The target was a thioredoxin domain-containing protein from Burkholderiales, with this sequence: MTAAPSSSSHDPGWQAICLCAEWCGVCREWEGVFETLSRSFPQVRFDWVDVEDEADALGELDIETFPTLLVAHGDRACFFGAVEPSSTQVSRLLDRLLADPHARRSESTEGHLLLHRLRASVLPKR

The starting binder was a nanobody, numbered here sequentially along its chain: QVQLVESGGGLVQAEGSLRLSCLVSGDDFNKGRIGWYRQAPGKQREFVARINTKGRLRYADSVRGRFTISKDNSKKTLYLQMGSLQPEDTAVYYCRLDADDPYWGQGTQVTVSS

Computed backbone of the complex, before any changes:
């Protein structure tokens, strides 16, 4: 067992936000799997956002395909896009992002803006 | 079973107007978001406009200000009022309902001549 590093005020953290909708059958099936997956990544905060409930935070952004994942390291949106609803595929994505936290290849301006709006008005809810 | 039937397409001169309708059969009309997509020859299908379950309207940038989406819950009908039409708007227009599963209509052809 390794001790988790103590968090500090300047230590950038990881966050994975799933964007989904209650009316979507894939989303209803995926929600439990996504929650279970979070236990394999204790260094990552997992959050779930319903796009119908949080339409104001989305603004002009259109989430057409579900599930859609937004992964952040600190204030940087490292990934923003549709994903397969597969714990294996999402785990591989998270492993790749965690292994190279400073890569700029996958950064998204749209994801960055959404991240800040969600943090300001929606997260942390409850 | 949900069925979506589009109508109102046709041939129109540039700068003209058309109104598309989508009649939805079944009980799911208000159980998800509903909207319009289009597919021009040789292109991928693209988003045009949508109404979500909270009544929020969304438009593609290419049609904002020219097209208006609306619906009539009593008639279970979705509308797309298209104005200032350009040849680039030529496409098959599809109605889509996003409920438990997505449902698509058969499409209606819109052709805008110069």
């Amino acid at each position: 067992m390794t001790a988790a590093p103590s968090s500090s005020s300047h230590d950038p953290g990881w966050q994975a936000i799933c964007l989904c909708a209650e009316w979507c059958g894939v989303c209803r099936e995926w929600e439990g799997v996504f929650e279970t997956l979070s236990r394999s990544f204790p260094q990552v905060r997992f959050d779930w956002v319903d796009v119908e409930d949080e339409a104001d935070a989305l603004g002009e952004l259109d989430i057409e395909t579900f599930p859609t994942l937004l992964v952040a390291h600190g204030d940087r949106a490292c990934f923003f896009g549709a994903v397969e609803p597969s714990s294996t595929q999402v785990s591989r994505l998270l492993d790749r992002l965690l292994a190279d936290p400073h890569a700029r290849r996958s950064e998204s301006t749209e994801g960055h803006l959404l991240l800040h709006r969600l943090r300001a008005s929606v997260l942390p809810k409850r | 079973q949900v069925q979506l039937v589009e109508s109102g397409g046709g041939l129109v001169q540039a700068e003209g107007s058309l109104r598309l309708s989508c009649l939805v059969s079944g009980d799911d009309f208000n159980k998800g978001r509903i909207g319009w997509y289009r597919q021009a020859p040789g292109k991928q299908r693209e988003f045009v406009a949508r109404i979500n379950t909270k009544g929020r309207l969304r438009y593609a940038d290419s049609v904002r200000g020219r097209f208006t989406i609306s619906k009539d819950n009593s008639k279970k009908t979705l509308y797309l009022q298209m104005g200032s039409l350009q040849p680039e708007d030529t496409a098959v227009y599809y109605c889509r309902l996003d409920a438990d599963d997505p449902y698509w209509g058969q499409g209606t052809q819109v052709t805008v001549s110069s």

Every structure and outcome that follows was predicted by computer, and none was measured.

Round one made three substitutions in the nanobody, N30G in CDR1, N52D in CDR2 and D100P in CDR3, and scored far below the start. N30 had made no lasting contact, while N52 had rested against the target's E52. D100 had formed a salt bridge with target R28 and backbone-to-backbone hydrogen bonds with W23 and G25. Proline has no backbone NH to donate, which made it a suspect, but the variant could not be placed reliably and the three effects could not be separated. The starting design remained the template, meaning the best design so far, on which each new round was built.

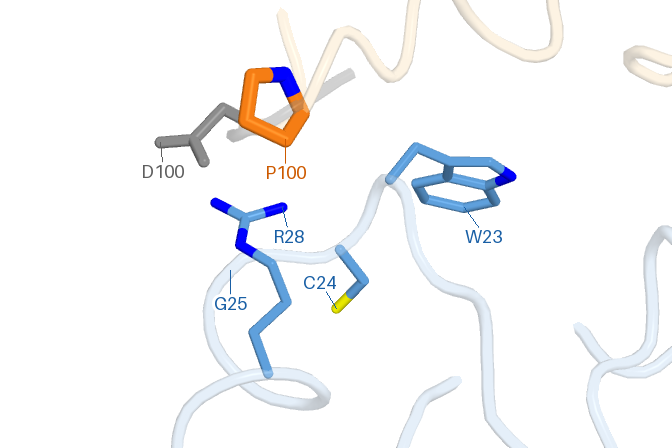
D100P is overlaid on the earlier pose near target W23, C24, G25 and R28, with the old side chain gray, the new one orange and target residues blue. Each close-up shows one of several predicted models, with close polar atoms joined by dashes; only those that persist from model to model count as bonds in the text.

In round two, R33L in CDR1 was computed to be strongly unfavorable. The arginine had lain against the target's aromatic W23 and F66 and hydrogen-bonded to the backbone of I63. With leucine, no convincing binding mode emerged. Leucine is shorter and its side chain cannot donate a hydrogen bond, so a hydrophobic surface alone was probably not enough here.

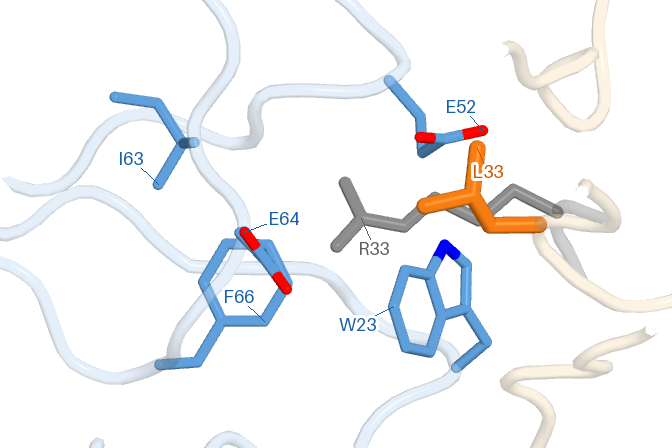
R33L is laid onto the earlier pose among target W23, E52, I63, E64 and F66.

Round three tried K31N, also in CDR1, and scored about level with the template. Lysine and asparagine each only grazed the target's W23, so there was apparently little to gain or lose. The template kept its lysine.

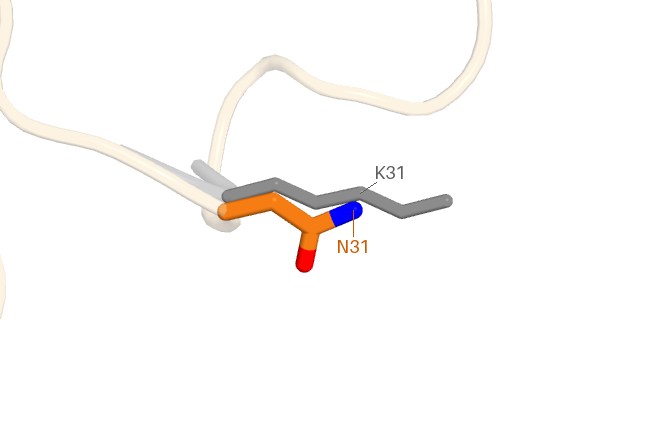
K31N is shown with no target residue near enough to draw.

Round four combined K31F in CDR1 with A99W and D100W in CDR3, and it scored below the template. K31 had only brushed target W23, as A99 had brushed W23 and C24, whereas D100 had supplied backbone hydrogen bonds and the salt bridge to R28. The large rings may have crowded this patch, but their placement was uncertain and none could be blamed individually.

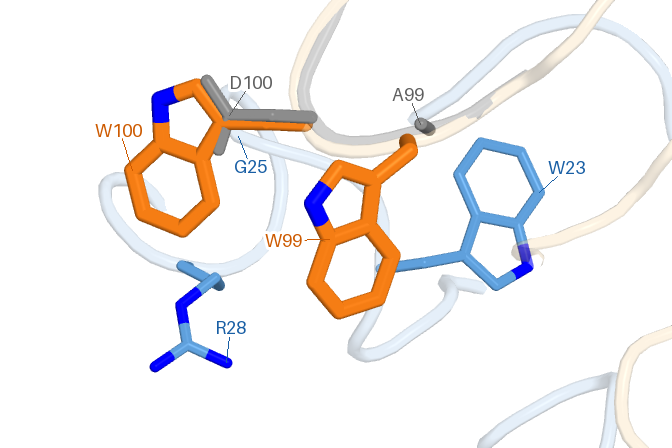
D100W and A99W appear with target W23, G25 and R28.

K54N in CDR2, in round five, was computed to be unfavorable. The lysine had leaned on the target's E52 and formed a salt bridge with its D53. The variant gave no dependable structure, but a short, neutral amide would be expected to suit those acidic neighbors less well than a long, positive side chain.

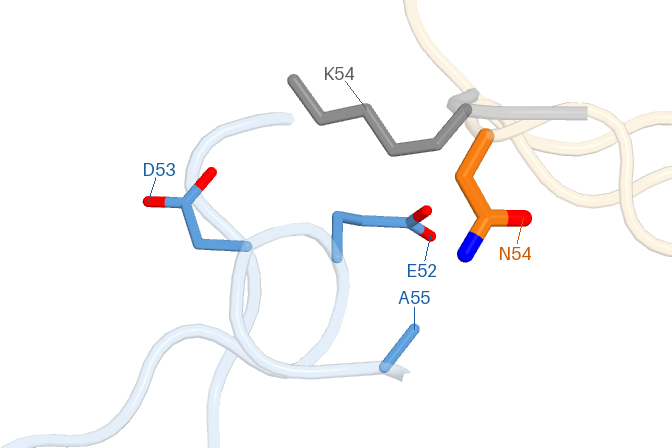
K54N is seen beside target E52, D53 and A55.

Round six made D100Y in CDR3, which scored above the template. The backbone hydrogen bonds to target W23 and G25 survived. In place of the salt bridge to R28, the tyrosine packed against G25 and hydrogen-bonded to E29, while elsewhere the binder's R58 lost its packing against target E60. Why might that trade have paid? Glycine leaves the backbone exposed, and a flat ring with a polar tip plausibly covered that surface while reaching a new partner. D100Y was carried forward in the new template.

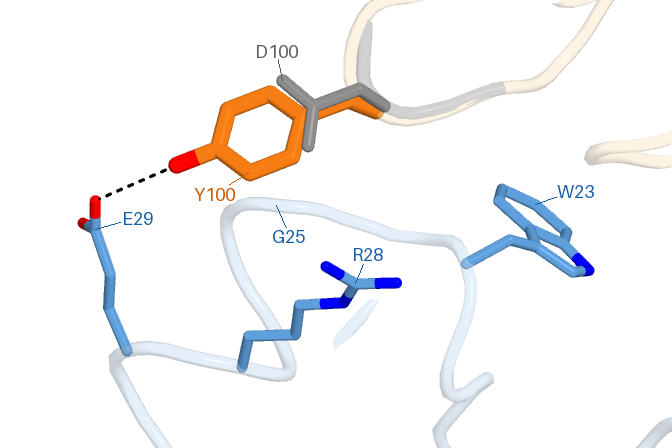
D100Y is shown with target W23, G25, R28 and E29.

In round seven, T53S in CDR2 was computed to be favorable. Threonine had hydrogen-bonded to the target's E52 through both backbone and side chain, and had also packed against it. Serine kept the hydrogen bonds and gave up the packing. Perhaps losing the methyl group let the hydroxyl settle more comfortably, though the contacts alone did not explain the gain. The template now carried T53S and D100Y.

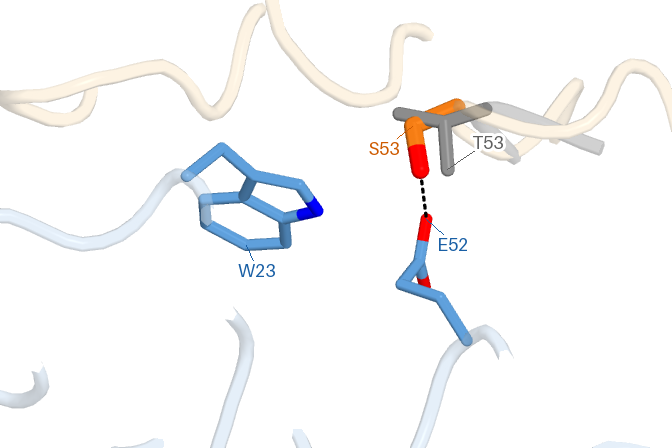
T53S appears alongside target W23 and E52.

Round eight brought A99F in CDR3, and the variant scored below this template. Alanine had been in faint contact with target W23, C24 and G25. For all its extra surface, phenylalanine only skimmed W23 and R28, which suggested that there was no pocket for it to fill.

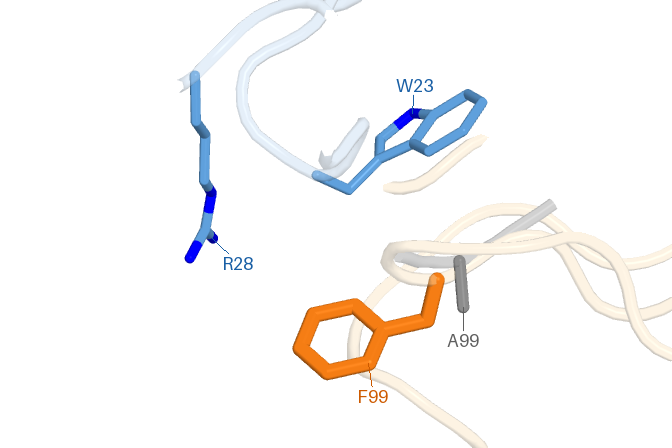
A99F is drawn with target W23 and R28.

Next door in CDR3, round nine's D98S scored far below the template. The aspartate had packed against the target's W23, and the serine variant could not be positioned with any certainty. Serine may have been too small to keep that contact, or the negative charge may have helped to organize the binder's loop.

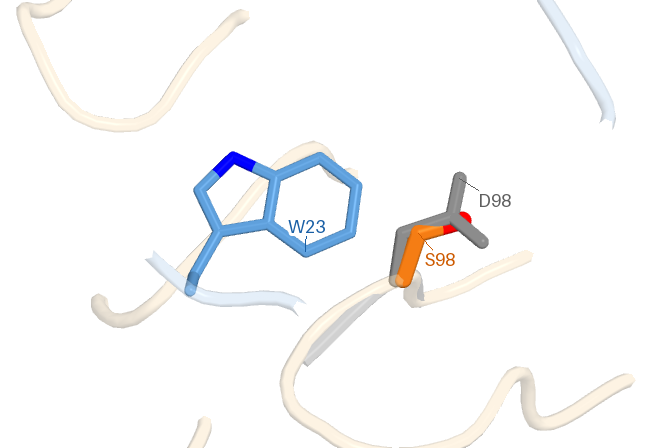
D98S is overlaid on the earlier pose next to target W23.

Round ten tested A99M in CDR3, and it was computed to be highly unfavorable. Of alanine's light contacts with target W23, C24 and G25, methionine retained only the touch on W23. That small change hardly explained so large a drop, but it seemed that a flexible side chain was no more welcome than a ring.

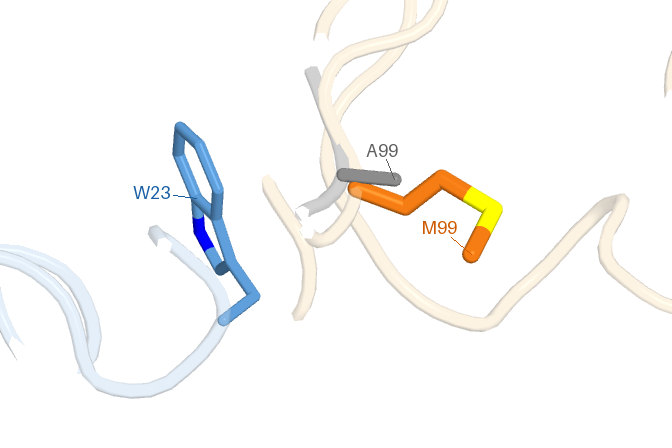
A99M is shown near target W23.

With K54H in CDR2, round eleven scored far below the template. Histidine still packed against target E52, but the salt bridge to target D53 was gone. Histidine is mostly uncharged at neutral pH, so this result and the earlier asparagine both pointed to lysine's charge and reach as the likely assets.

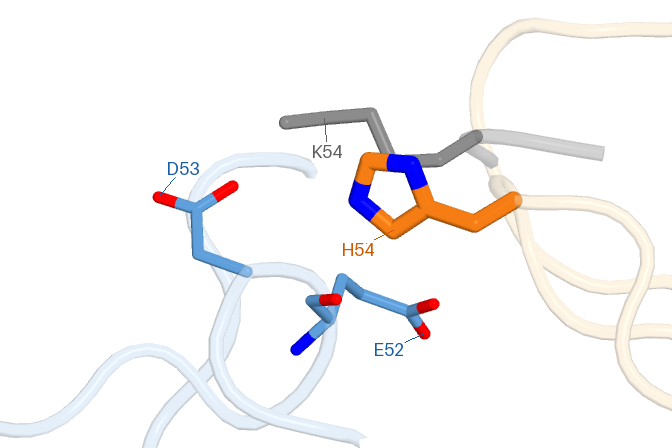
K54H appears with target E52 and D53.

In round twelve, Y100V in CDR3 was computed to be very unfavorable. Tyrosine's packing on target G25, its hydrogen bond to E29 and even its backbone bonds to W23 and G25 disappeared, leaving valine in glancing contact with W23, G25 and R28. A new salt bridge from the binder's R33 to target E52 did not make up the difference. The short, branched side chain probably could not hold the loop against this surface.

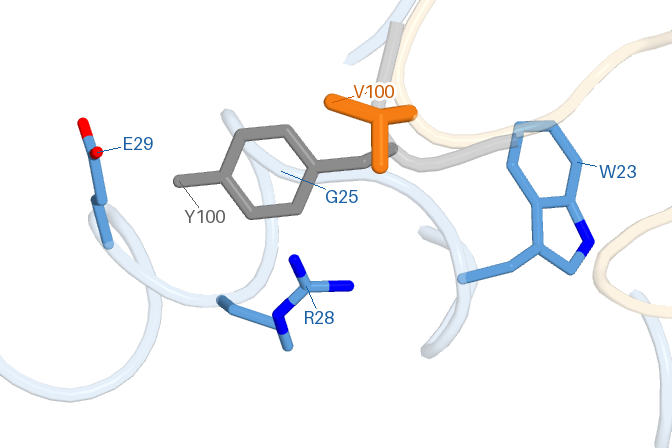
Y100V is seen among target W23, G25, R28 and E29.

Round thirteen, A99L in CDR3, scored far below the template. Where alanine had sat lightly by target W23, C24 and G25, leucine yielded no trustworthy arrangement. Taken with phenylalanine and methionine, this suggested that position 99 needed to stay small, perhaps so that the backbone of neighboring Y100 could approach the target.

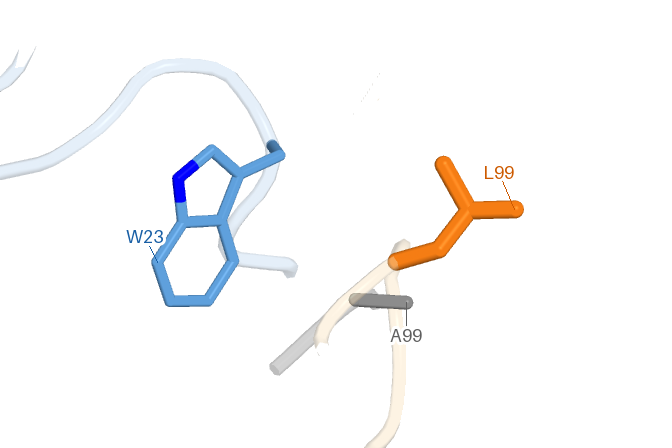
A99L is drawn beside target W23.

Round fourteen combined N30S in CDR1, N52D in CDR2 and D98E in CDR3, and together they scored above the template. Position 30 still had no stable contact. The binder's D52 packed against the target's E52 as asparagine had, although this now brought like charges close together. E98 preserved the packing on target W23, and the binder's R33 gained a hydrogen bond to the backbone of target E64.

That new bond or glutamate's longer reach may have helped, but no substitution could be credited alone. Recall that N52D had also been in the first round's losing set, so its own effect remained unknown. All three substitutions joined the template.

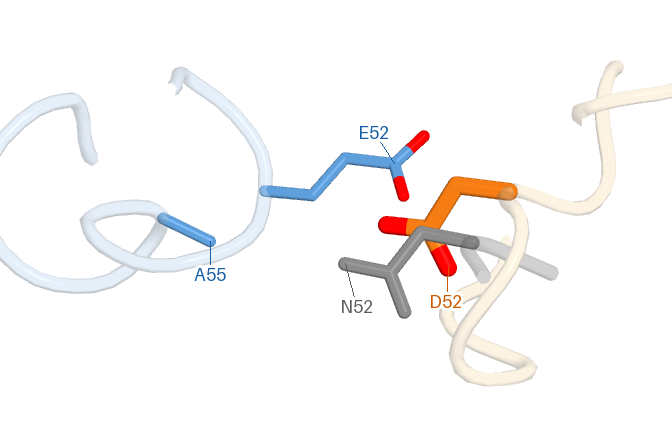
N52D is shown with target E52 and A55.

In round fifteen, R50L in CDR2 was computed to be strongly unfavorable against the updated template. The arginine had formed a salt bridge with the target's D62, and without it the prediction settled on no clear pose. Leucine offers nothing to a carboxylate, so the lost charge pair was the likely cause.

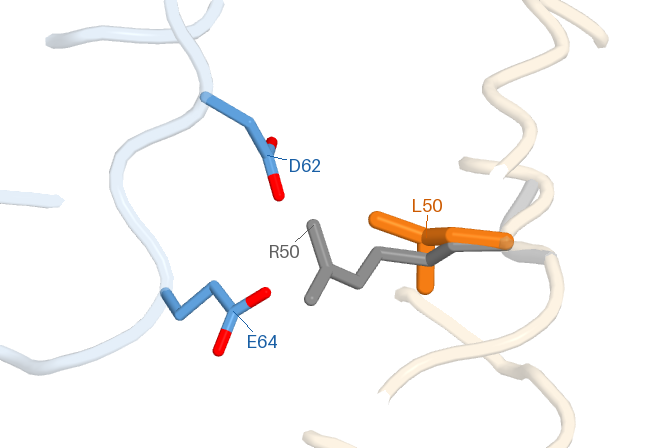
R50L is laid onto the earlier pose near target D62 and E64.

Round sixteen made Y100E in CDR3 and scored far below the template. Glutamate formed a salt bridge with target R28, but gave up the backbone bonds to W23 and G25, the hydrogen bond to E29, and the ring's packing, which by then covered both G25 and R28. The losses spread further: binder R33 let go of target F66 and the E64 backbone, and binder R58 no longer packed against target D62. As with the original aspartate, pairing with R28 seemed to be worth less than tyrosine's fit.

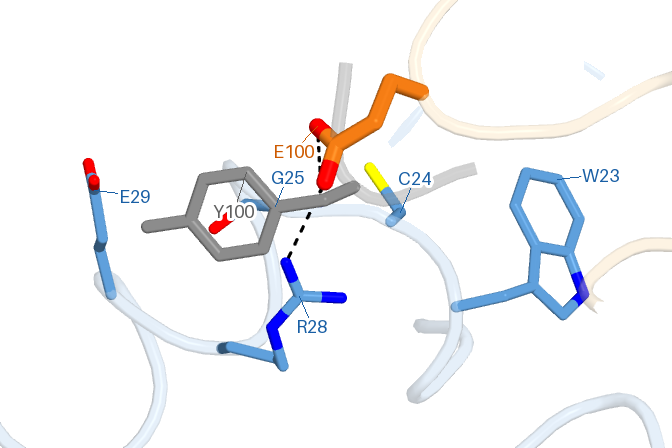
Y100E appears among target W23, C24, G25, R28 and E29.

Round seventeen put R33Y in CDR1 together with E98D and Y100F in CDR3, a set computed to be highly unfavorable. In the template, R33 had packed against target W23 and F66 and bonded to the backbone of I63 and E64, E98 had rested on W23, and Y100 had hydrogen-bonded to E29. No reliable complex was obtained for the variant. Aspartate at 98 had served in earlier templates, so losing the arginine or the tyrosine hydroxyl seemed the likelier cause, although this round could not separate them.

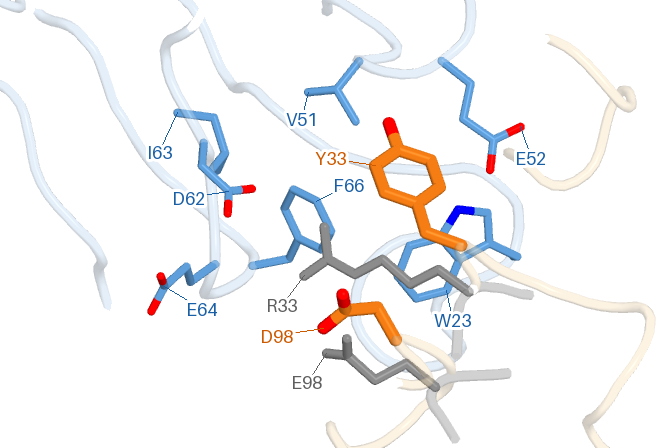
R33Y and E98D are shown with target W23, V51, E52, D62, I63, E64 and F66.

The best design overall was therefore the template from round fourteen, carrying N30S, N52D, T53S, D98E and D100Y. It scored far above the start, and its interface was predicted with moderate confidence.

Here is its sequence: QVQLVESGGGLVQAEGSLRLSCLVSGDDFSKGRIGWYRQAPGKQREFVARIDSKGRLRYADSVRGRFTISKDNSKKTLYLQMGSLQPEDTAVYYCRLEAYDPYWGQGTQVTVSS

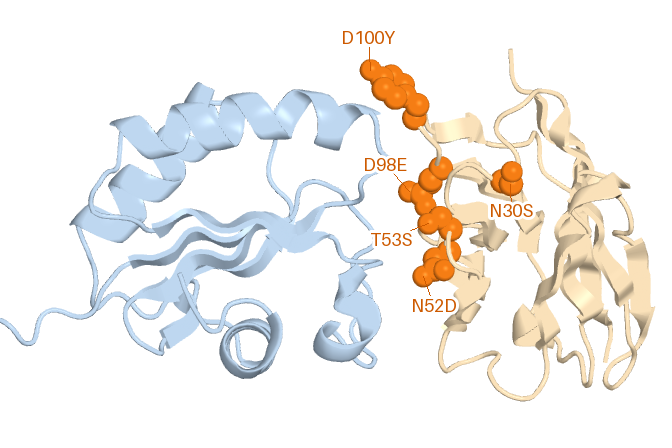
The whole final complex is shown with the target pale blue, the binder pale orange and the side chains that differ from the start as orange spheres.

So what did this target want from a binder? Along its acidic surface, the predictions favored long, positive side chains, with binder R50 paired to target D62 and binder K54 to target D53. They also favored arginine at binder position 33, where it could lie against the target's W23 and F66 while bonding to nearby backbone. The binder's R56 and R58 reached target backbone too, but were never varied. At binder position 53, serine was preferred over threonine for hydrogen bonding to target E52.

In CDR3, the predictions favored an acidic residue at 98 resting on target W23, a small alanine at 99, and tyrosine at 100, with its backbone bonded to target W23 and G25, its ring against G25 and R28, and its hydroxyl available to E29. The binder's S30, D52 and E98 were supported only as a group.

The changes to avoid, by these same predictions, were replacing the positive residues at 33, 50 or 54 with neutral ones, shrinking 98 to serine, adding bulk at 99, and trading the tyrosine at 100 for a short hydrophobic or an acidic side chain, even one that offered a salt bridge.